A nanobody at the helical surface of FliT

The flagellar protein FliT from Gallaecimonas posed a problem of mixed chemistry. Its binding site placed small hydrophobic side chains among acidic, basic and polar ones, on helices and adjoining loops. A nanobody had to cover the greasy patches without stranding the charges beside them.

The target sequence was: MTPPLKVQIDALARTLLASAKAREWLALARHDQTTAKLLDSLKPVPAELTAALANLKRAHQEAMALAEAEKQRLSGQINHVRDNQEGLRAYRQMEEIA

The starting nanobody was: EVQLQASGGGFVQPGGSLRLSCAASGASWSIILMGWFRQAPGKEREFVSAILMDGPDSHYYADSVKGRFTISRDNSKNTVYLQMNSLRAEDTATYYCAWFDSDSGVSMALYWGQGTQVTVSS

A model of the two together, with the target as the first chain:
């Protein structure tokens, strides 16, 4: 026996958002896998769960947007480090010719 | 694997109170929801209460216990508590602790400890 499905769906929605807002990306990935397993178990989807599942979809989309925004921020930081190393490579090449 | 240890049951008169506790062990960072079910003799197991373990405080109650039972958590111990007030004869049952986690999502598999008996009688 499990908690009512509406409770499980609401809990997943809240947990997905909480993990993303806390930048706990490994936890978010695990909760995403649980979400996929739950959705696979609900085929066909009972009509009484439509609203709860729509809310879960919105939470999942928001969590993914937060993850993408963090990825973009980190990519920018990595590019700035790479730009500094391009100058270092140019300097090293000059030393090898001399 | 996560294991549950439920405790706090006993014998109490109508109108009395009991506090159940359930600790999860096995270092499960993936626990999403913990809660309580109960089963009276000759009846199907029914949902009592649950609480979100990861994220904001969100509490869930069966209608039959709203206003009388309060669920709470201590995340540092992966423990939930059920404060049962204004107990009635119909609350007599074996109370089981259960949880829902990320690794068990497909079956919604619950890890059941042994139940704790609550008996409400004059």
């Amino acid at each position: 026996m499990t908690p009512p499905l509406k409770v499980q769906i609401d809990a997943l929605a809240r947990t997905l958002l909480a993990s993303a807002k806390a930048r706990e990306w490994l936890a978010l990935a695990r909760h995403d896998q649980t979400t996929a397993k739950l959705l696979d178990s609900l085929k066909p989807v009972p009509a009484e769960l439509t609203a709860a599942l729509a809310n879960l979809k919105r939470a999942h989309q928001e969590a993914m947007a937060l993850a993408e925004a963090e990825k973009q921020r980190l990519s920018g930081q990595i590019n700035h480090v790479r730009d500094n190393q391009e100058g270092l490579r140019a300097y090293r090449q000059m030393e090898e010719i001399a | 694997e996560v294991q549950l240890q439920a405790s706090g049951g006993g014998f109490v008169q109508p109108g009395g109170s009991l506090r159940l506790s359930c600790a999860a062990s096995g270092a499960s960072w993936s626990i999403i929801l913990m809660g309580w079910f109960r089963q009276a003799p000759g009846k199907e197991r029914e949902f009592v209460s649950a609480i979100l373990m990861d994220g904001p405080d969100s509490h869930y109650y069966a209608d039959s216990v709203k206003g009388r039972f309060t669920i709470s958590r201590d995340n540092s111990k992966n423990t939930v508590y059920l404060q049962m007030n204004s107990l009635r004869a119909e609350d007599t049952a074996t109370y089981y602790c259960a949880w829902f986690d990320s690794d068990s999502g497909v079956s919604m598999a619950l890890y059941w400890g042994q139940g704790t008996q609550v008996t409400v009688s004059s």

All structures and binding changes here were computed by a predictive model, and none was measured. Numbering runs sequentially along each chain, with no antibody scheme applied. Each candidate was built from the best design so far, called the reference, and compared with it. Substitutions always belong to the binder.

The first candidate carried I32Y in CDR1, where Ile32 had packed against the target's His31. Predicted binding was lower. The complex could not be modelled with confidence, so any explanation was tentative, but the aromatic ring may have been too large for the space between the target's helices.

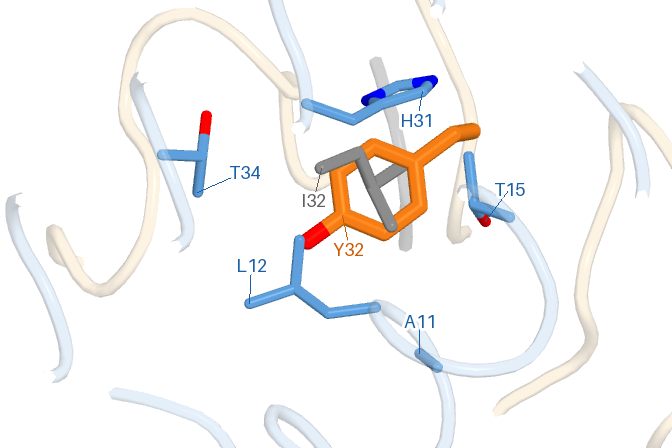
I32Y near target Ala11, Thr15 and His31, with the old side chain gray, the new one orange and target residues blue. Here and below, any dashes link polar atoms that lie close in one sampled model; the discussion ignores those that don't recur across predictions.

In CDR2, S58L replaced a serine that lay against target Arg14 and hydrogen-bonded to it. The binder was expected to bind less tightly. No reliable pose emerged, though a larger, wholly nonpolar group plausibly made a poor neighbour for the arginine's charge.

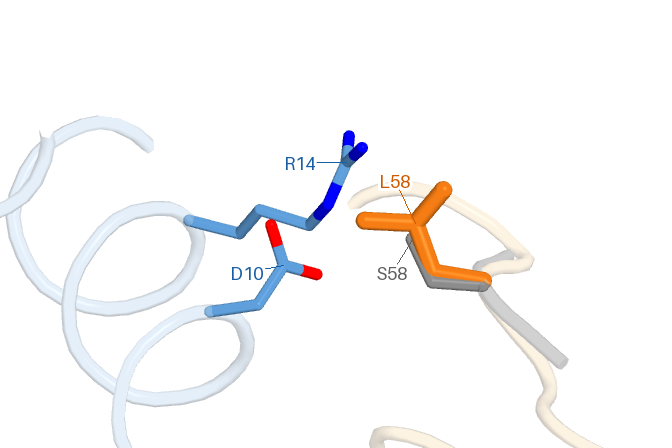
S58L, laid onto the reference pose, with target Asp10 and Arg14.

L52Y and P56N came together in CDR2. Leu52 had rested on target Ala11 and Arg14, while Pro56 only grazed Arg14 and Ala18. With both engineered in, the binder was predicted to be a looser partner. Its placement was uncertain, and crowding by the tyrosine could not be separated from loss of the proline's rigidity.

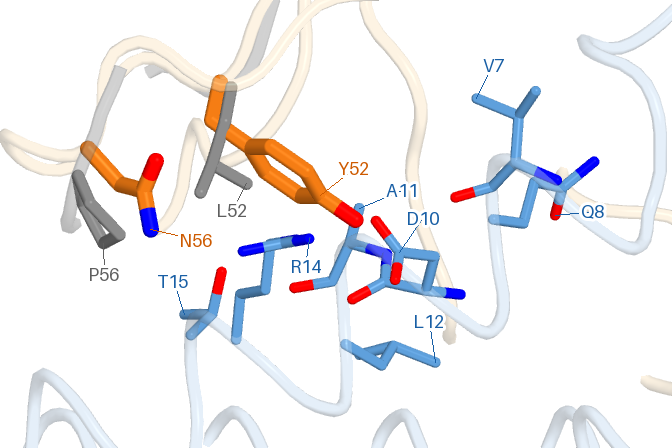
L52Y and P56N, laid onto the reference pose, with target Ala11, Arg14 and Thr15.

D101Y altered a CDR3 aspartate that had no lasting contact with the target. The substitution hindered predicted binding. It gave no dependable pose, and the contacts did not explain the result.

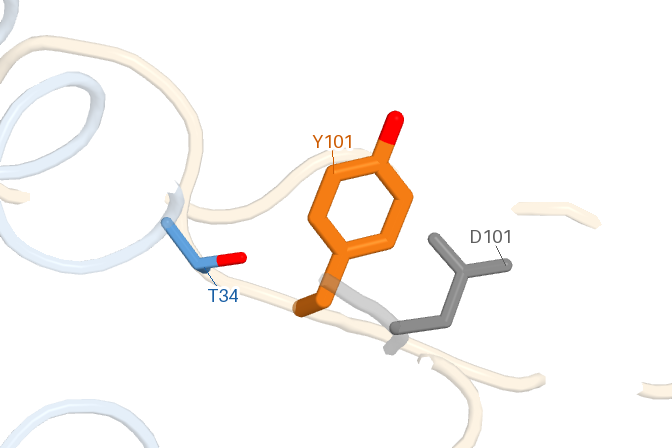
D101Y, laid onto the reference pose, with target Thr34.

S58T returned to the serine that hydrogen-bonded to target Arg14. Predicted binding rose, and this candidate became the reference. Thr58 lay against Arg14 without the hydrogen bond, and the binder's Arg45 lost contact with target Met1. The added methyl group may have improved the fit while leaving the side chain small and polar.

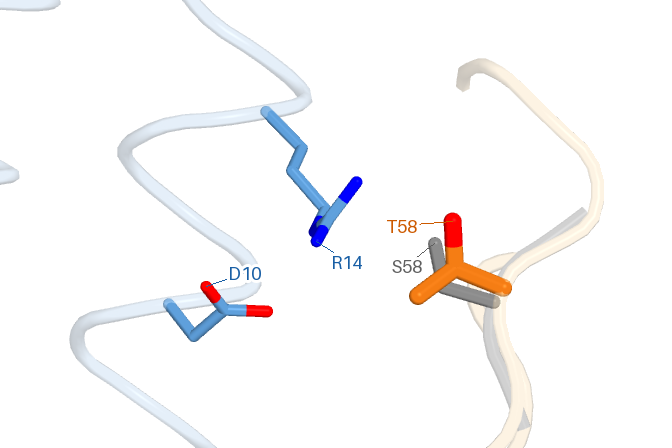
S58T with target Asp10 and Arg14.

S102P and V106S changed CDR3 together. Ser102 had hydrogen-bonded to target His31 and, through backbone, to Thr34, while Val106 touched target Leu38. The variant was predicted to bind far worse. No trustworthy pose was found. Proline lacks both a hydroxyl and a backbone NH, which made it a suspect, although V106S could have contributed.

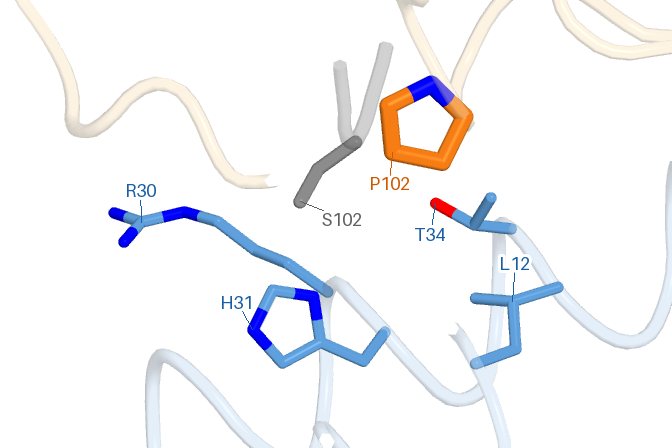
S102P, laid onto the reference pose, with target Arg30, His31 and Thr34.

L33F and P56F replaced a CDR1 leucine seated on target Ala11 and the proline at the edge of Arg14 and Ala18. Modelled binding was much lower. The binder could not be placed confidently. Either ring might have overfilled its position against the helix.

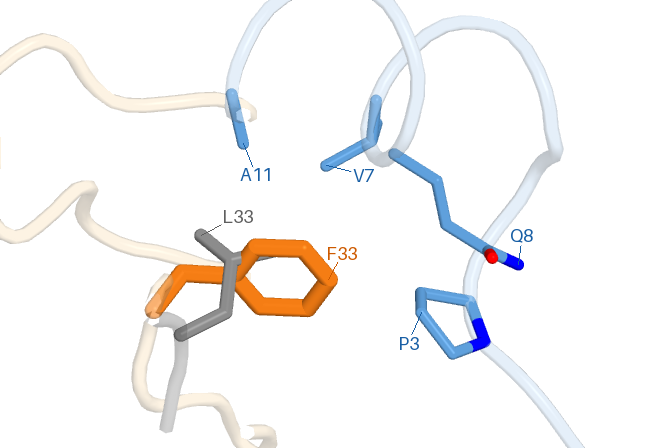
L33F with target Pro3, Val7, Gln8 and Ala11.

L110F enlarged a CDR3 leucine that had no persistent target partner. The binder was expected to bind less tightly. Phe110 did reach target Met1 and Pro3, so the contacts offered no clear reason, and added contact alone was evidently not enough.

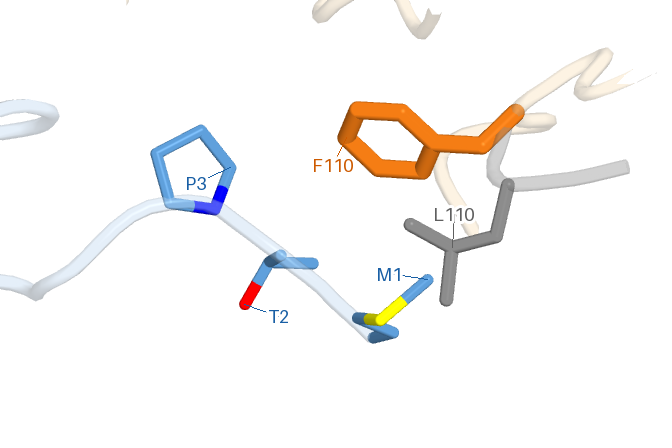
L110F, with the old binder laid onto the new pose, near target Met1, Thr2 and Pro3.

I32E put an acid in place of the isoleucine lying on target His31. The model made this binder a much looser partner. Its pose was unresolved, but burying a carboxylate would be costly. Together with the tyrosine result, this suggested that the position preferred a compact aliphatic group.

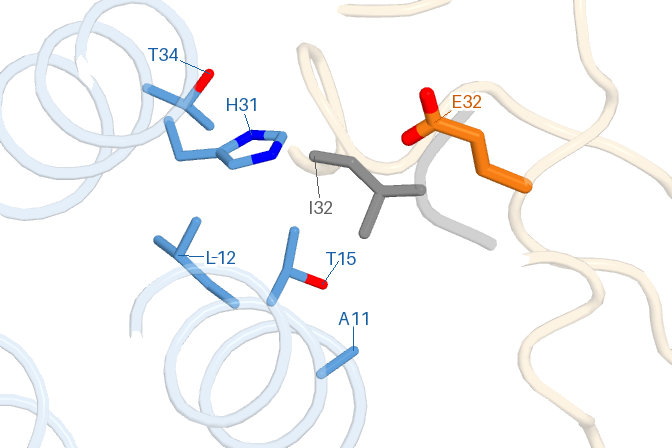
I32E with target Ala11, Leu12, Thr15 and His31.

P56H changed only the proline that brushed target Arg14 and Ala18. It hindered binding in the prediction. His56 found no stable partner. The binder's Arg45 regained target Met1, but its Phe47 lost Val7 and its Asp54 lost a backbone hydrogen bond to Thr15. Proline had probably helped by holding CDR2 in shape.

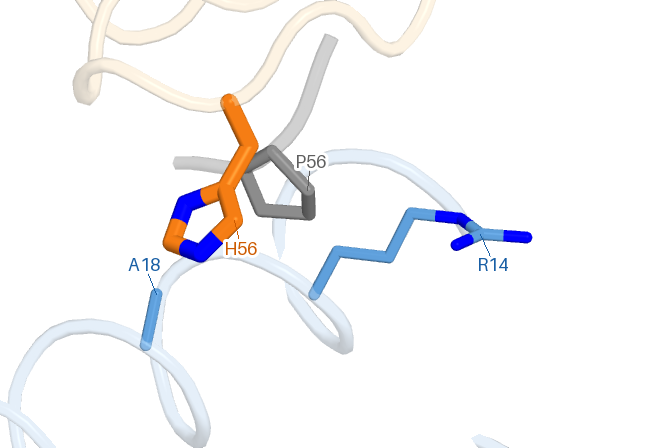
P56H with target Arg14 and Ala18.

D54R reversed a charge in CDR2. Asp54 had hydrogen-bonded to target His31 and, through backbone, to Thr15, while sitting near the like charge of Glu24. Computed binding rose, and the substitution was carried forward. Arg54 formed a salt bridge with Glu24. The binder's Ile32 also reached target Ala11, and its Ser102 settled against Arg30 and His31. Relief of the repulsion likely outweighed the lost hydrogen bonds.

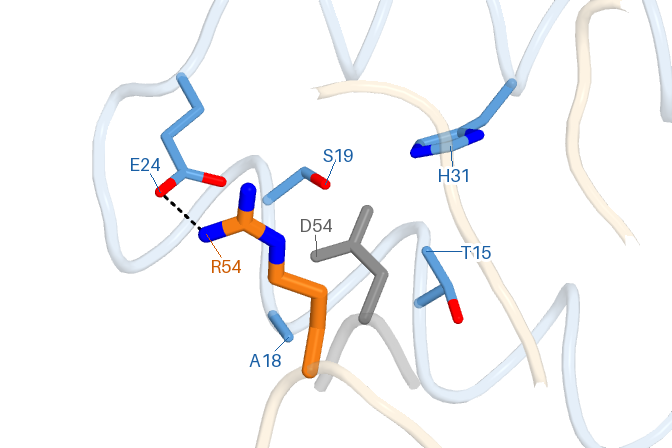
D54R with target Thr15, Glu24 and His31.

L33T and T58R replaced the leucine on target Ala11 and the threonine on Arg14. The variant was predicted to bind far worse. Arg58 paired with target Asp10, but Thr33 only skimmed Val7 and Ala11, and the pose shifted. Despite new backbone hydrogen bonds to Arg14, the binder's Trp29 and Ile32 lost packing, and its Arg73 approached Arg14's like charge. A new salt bridge apparently could not offset this rearrangement, which either substitution might have caused.

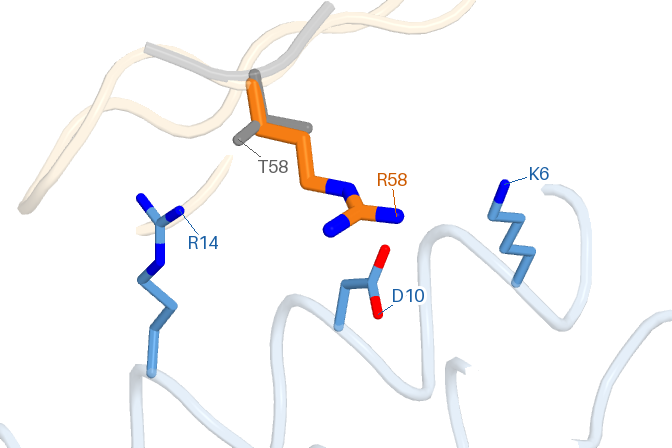
T58R, with the old binder laid onto the new pose, near target Lys6, Asp10 and Arg14.

V106G removed a CDR3 side chain that, in the current reference, had no regular target contact. Predicted binding was higher, making this the new reference. The Gly106 backbone hydrogen-bonded to target Thr34. The binder's Asp103 and Ser107 gained hydrogen bonds to Arg30 and Lys37 respectively, although Ser102 lost its packing on His31. Glycine's small size and flexibility probably let the loop lie closer to the helix.

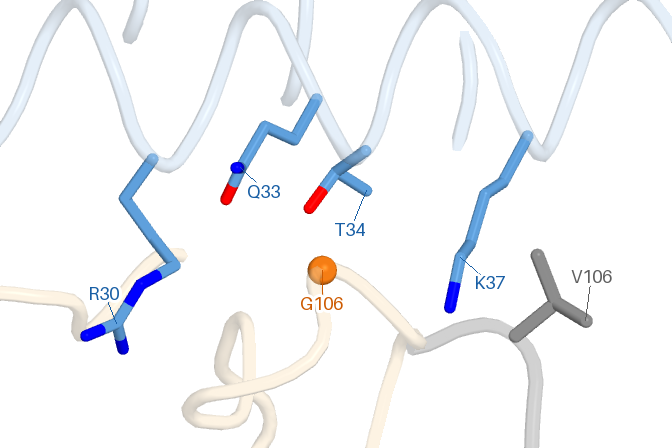
V106G, with the old binder laid onto the new pose, near target Arg30, Thr34 and Lys37.

R54G and M108S removed the arginine paired with target Glu24 and the CDR3 methionine lying on Gln8 and Thr34. The binder was expected to bind about as tightly, and the reference was kept. Gly54 and Ser108 made only glancing contact with Ala18 and Thr34 respectively, while other contacts around target Arg30 were traded. Unless the substitutions offset each other, avoiding an acid at position 54 may have mattered more than forming the salt bridge.

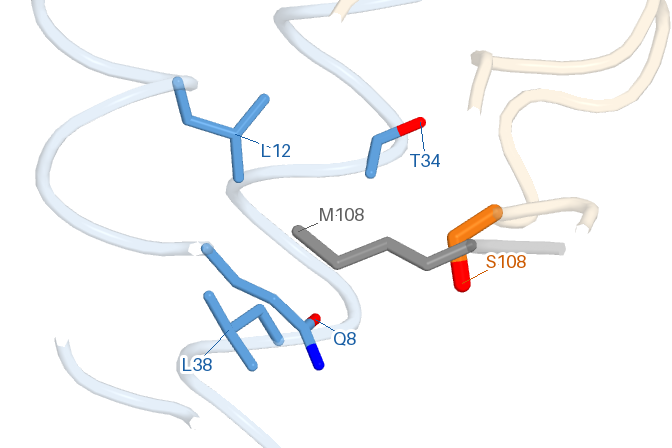
M108S with target Gln8, Leu12, Thr34 and Leu38.

S30G and F100W were combined. The binder's Ser30, in CDR1, had brushed target Arg30 and His31, and Phe100, in CDR3, had packed on Pro3 and Gln8. The model found an essentially unchanged partner, and neither substitution was retained. Gly30 still grazed His31, while Trp100 kept Pro3 and hydrogen-bonded to the backbone of target Met1. The binder's Phe37 lost Pro3, so gains and losses may have balanced.

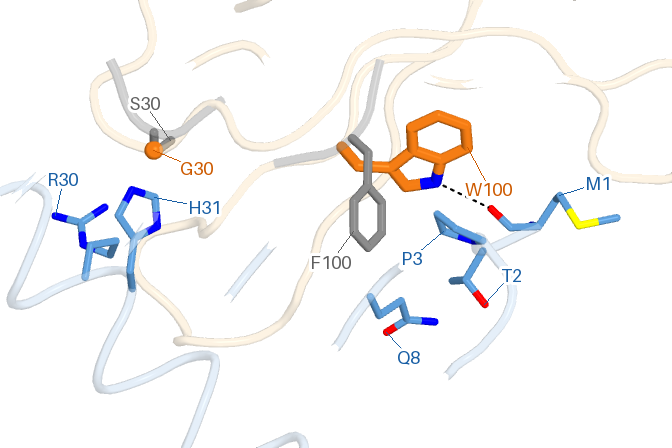
F100W and S30G with target Met1, Pro3, Gln8, Arg30 and His31.

S104R lengthened a CDR3 serine that had slight contact with target Arg30 and Gln33. It was binding-neutral in the prediction and was not adopted. Arg104 lay against Arg30, where any benefit from packing may have been cancelled by their like charges.

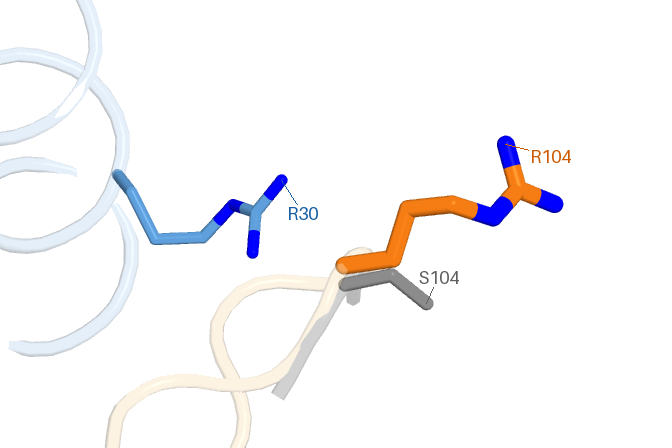
S104R with target Arg30.

T58Q replaced the threonine resting on target Arg14. Predicted binding stayed level, and threonine remained. Gln58 kept the packing and restored a hydrogen bond to Arg14. Uncharged polar groups seemed to suit this position, with no clear reward for the bond itself.

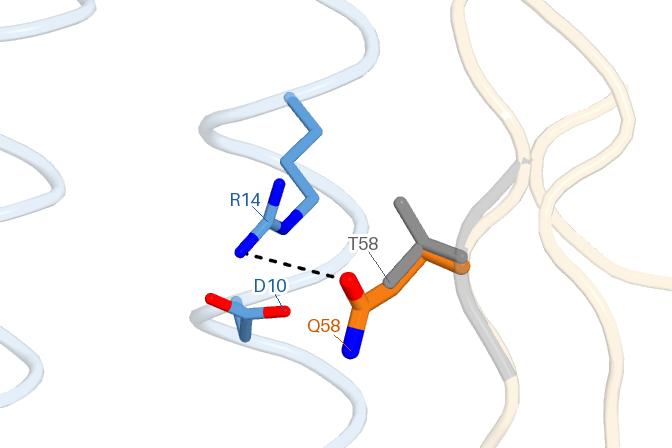
T58Q with target Asp10 and Arg14.

W29S and F100V removed two aromatic rings. Trp29, in CDR1, had covered target Leu26, Ala27 and Arg30, and Phe100 had touched Pro3 and Gln8. The variant was predicted to bind better and became the reference. Ser29 merely brushed Glu24 and Ala27, as Val100 did Pro3. The binder's Ile32 gained target Thr15 and its Ser102 regained packing on His31, while Asp103 lost a backbone hydrogen bond to Arg30. Less bulk may have let the loops seat better, but neither substitution could be credited alone.

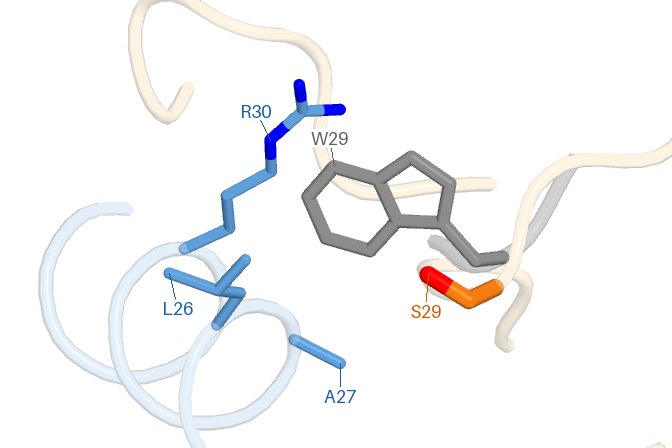
W29S with target Leu26, Ala27 and Arg30.

S102P and S104G changed two CDR3 serines. Ser102 had packed on target Arg30 and His31 and hydrogen-bonded to His31 and Thr34, whereas Ser104 grazed Arg30 and Gln33. Computed binding was far lower. Pro102 only rested on Thr34, Gly104 had no consistent contact, and the binder's Gly105 and Gly106 lost backbone hydrogen bonds to Lys37 and Thr34. Proline was again the likelier cause, though it was never tested alone.

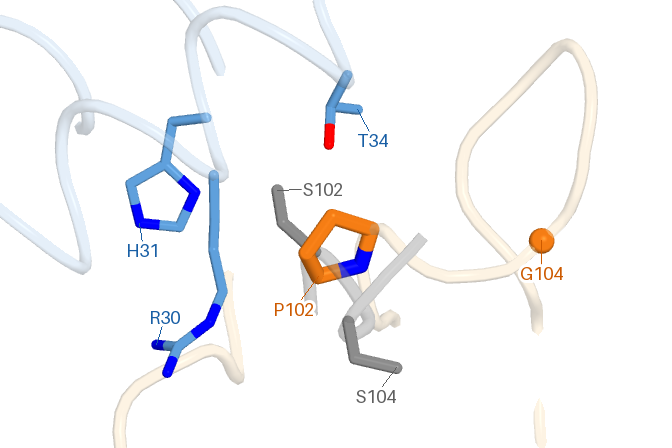
S102P and S104G with target Arg30, His31 and Thr34.

The best design overall carried W29S, D54R, S58T, F100V and V106G. It was predicted to bind far better than the starting nanobody, with a confidently modelled interface.

Its sequence was: EVQLQASGGGFVQPGGSLRLSCAASGASSSIILMGWFRQAPGKEREFVSAILMRGPDTHYYADSVKGRFTISRDNSKNTVYLQMNSLRAEDTATYYCAWVDSDSGGSMALYWGQGTQVTVSS

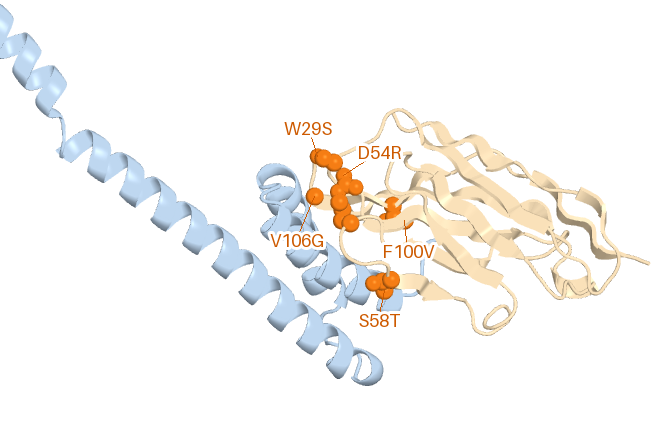
The final complex, with the target pale blue, the binder pale orange and side chains that differ from the start as orange spheres.

The predictions favored aliphatic side chains at the centre, with binder Ile32, Leu33 and Leu52 gathered around target Ala11. Framework aromatics extended the interface, with Phe37, Phe47 and Trp112 on the target's first residues and Tyr60 on Val7, Asp10 and Ala11, although these were never varied. In CDR2, the model preferred proline at 56, threonine or glutamine at 58 beside target Arg14, and a non-acidic residue such as arginine at 54 near Glu24. In CDR3, it favored serine at 102 and glycine at 106, in a loop that hydrogen-bonded to target His31, Thr34 and Lys37.

The predictions disfavored a ring or an acid at 32, leucine at 58, and added aromatic bulk at 101 or 110. On the weaker evidence of paired substitutions, they also argued against replacing Leu33 or Leu52 or placing proline at 102. Overall, they favored a close fit and compatible charges over larger side chains.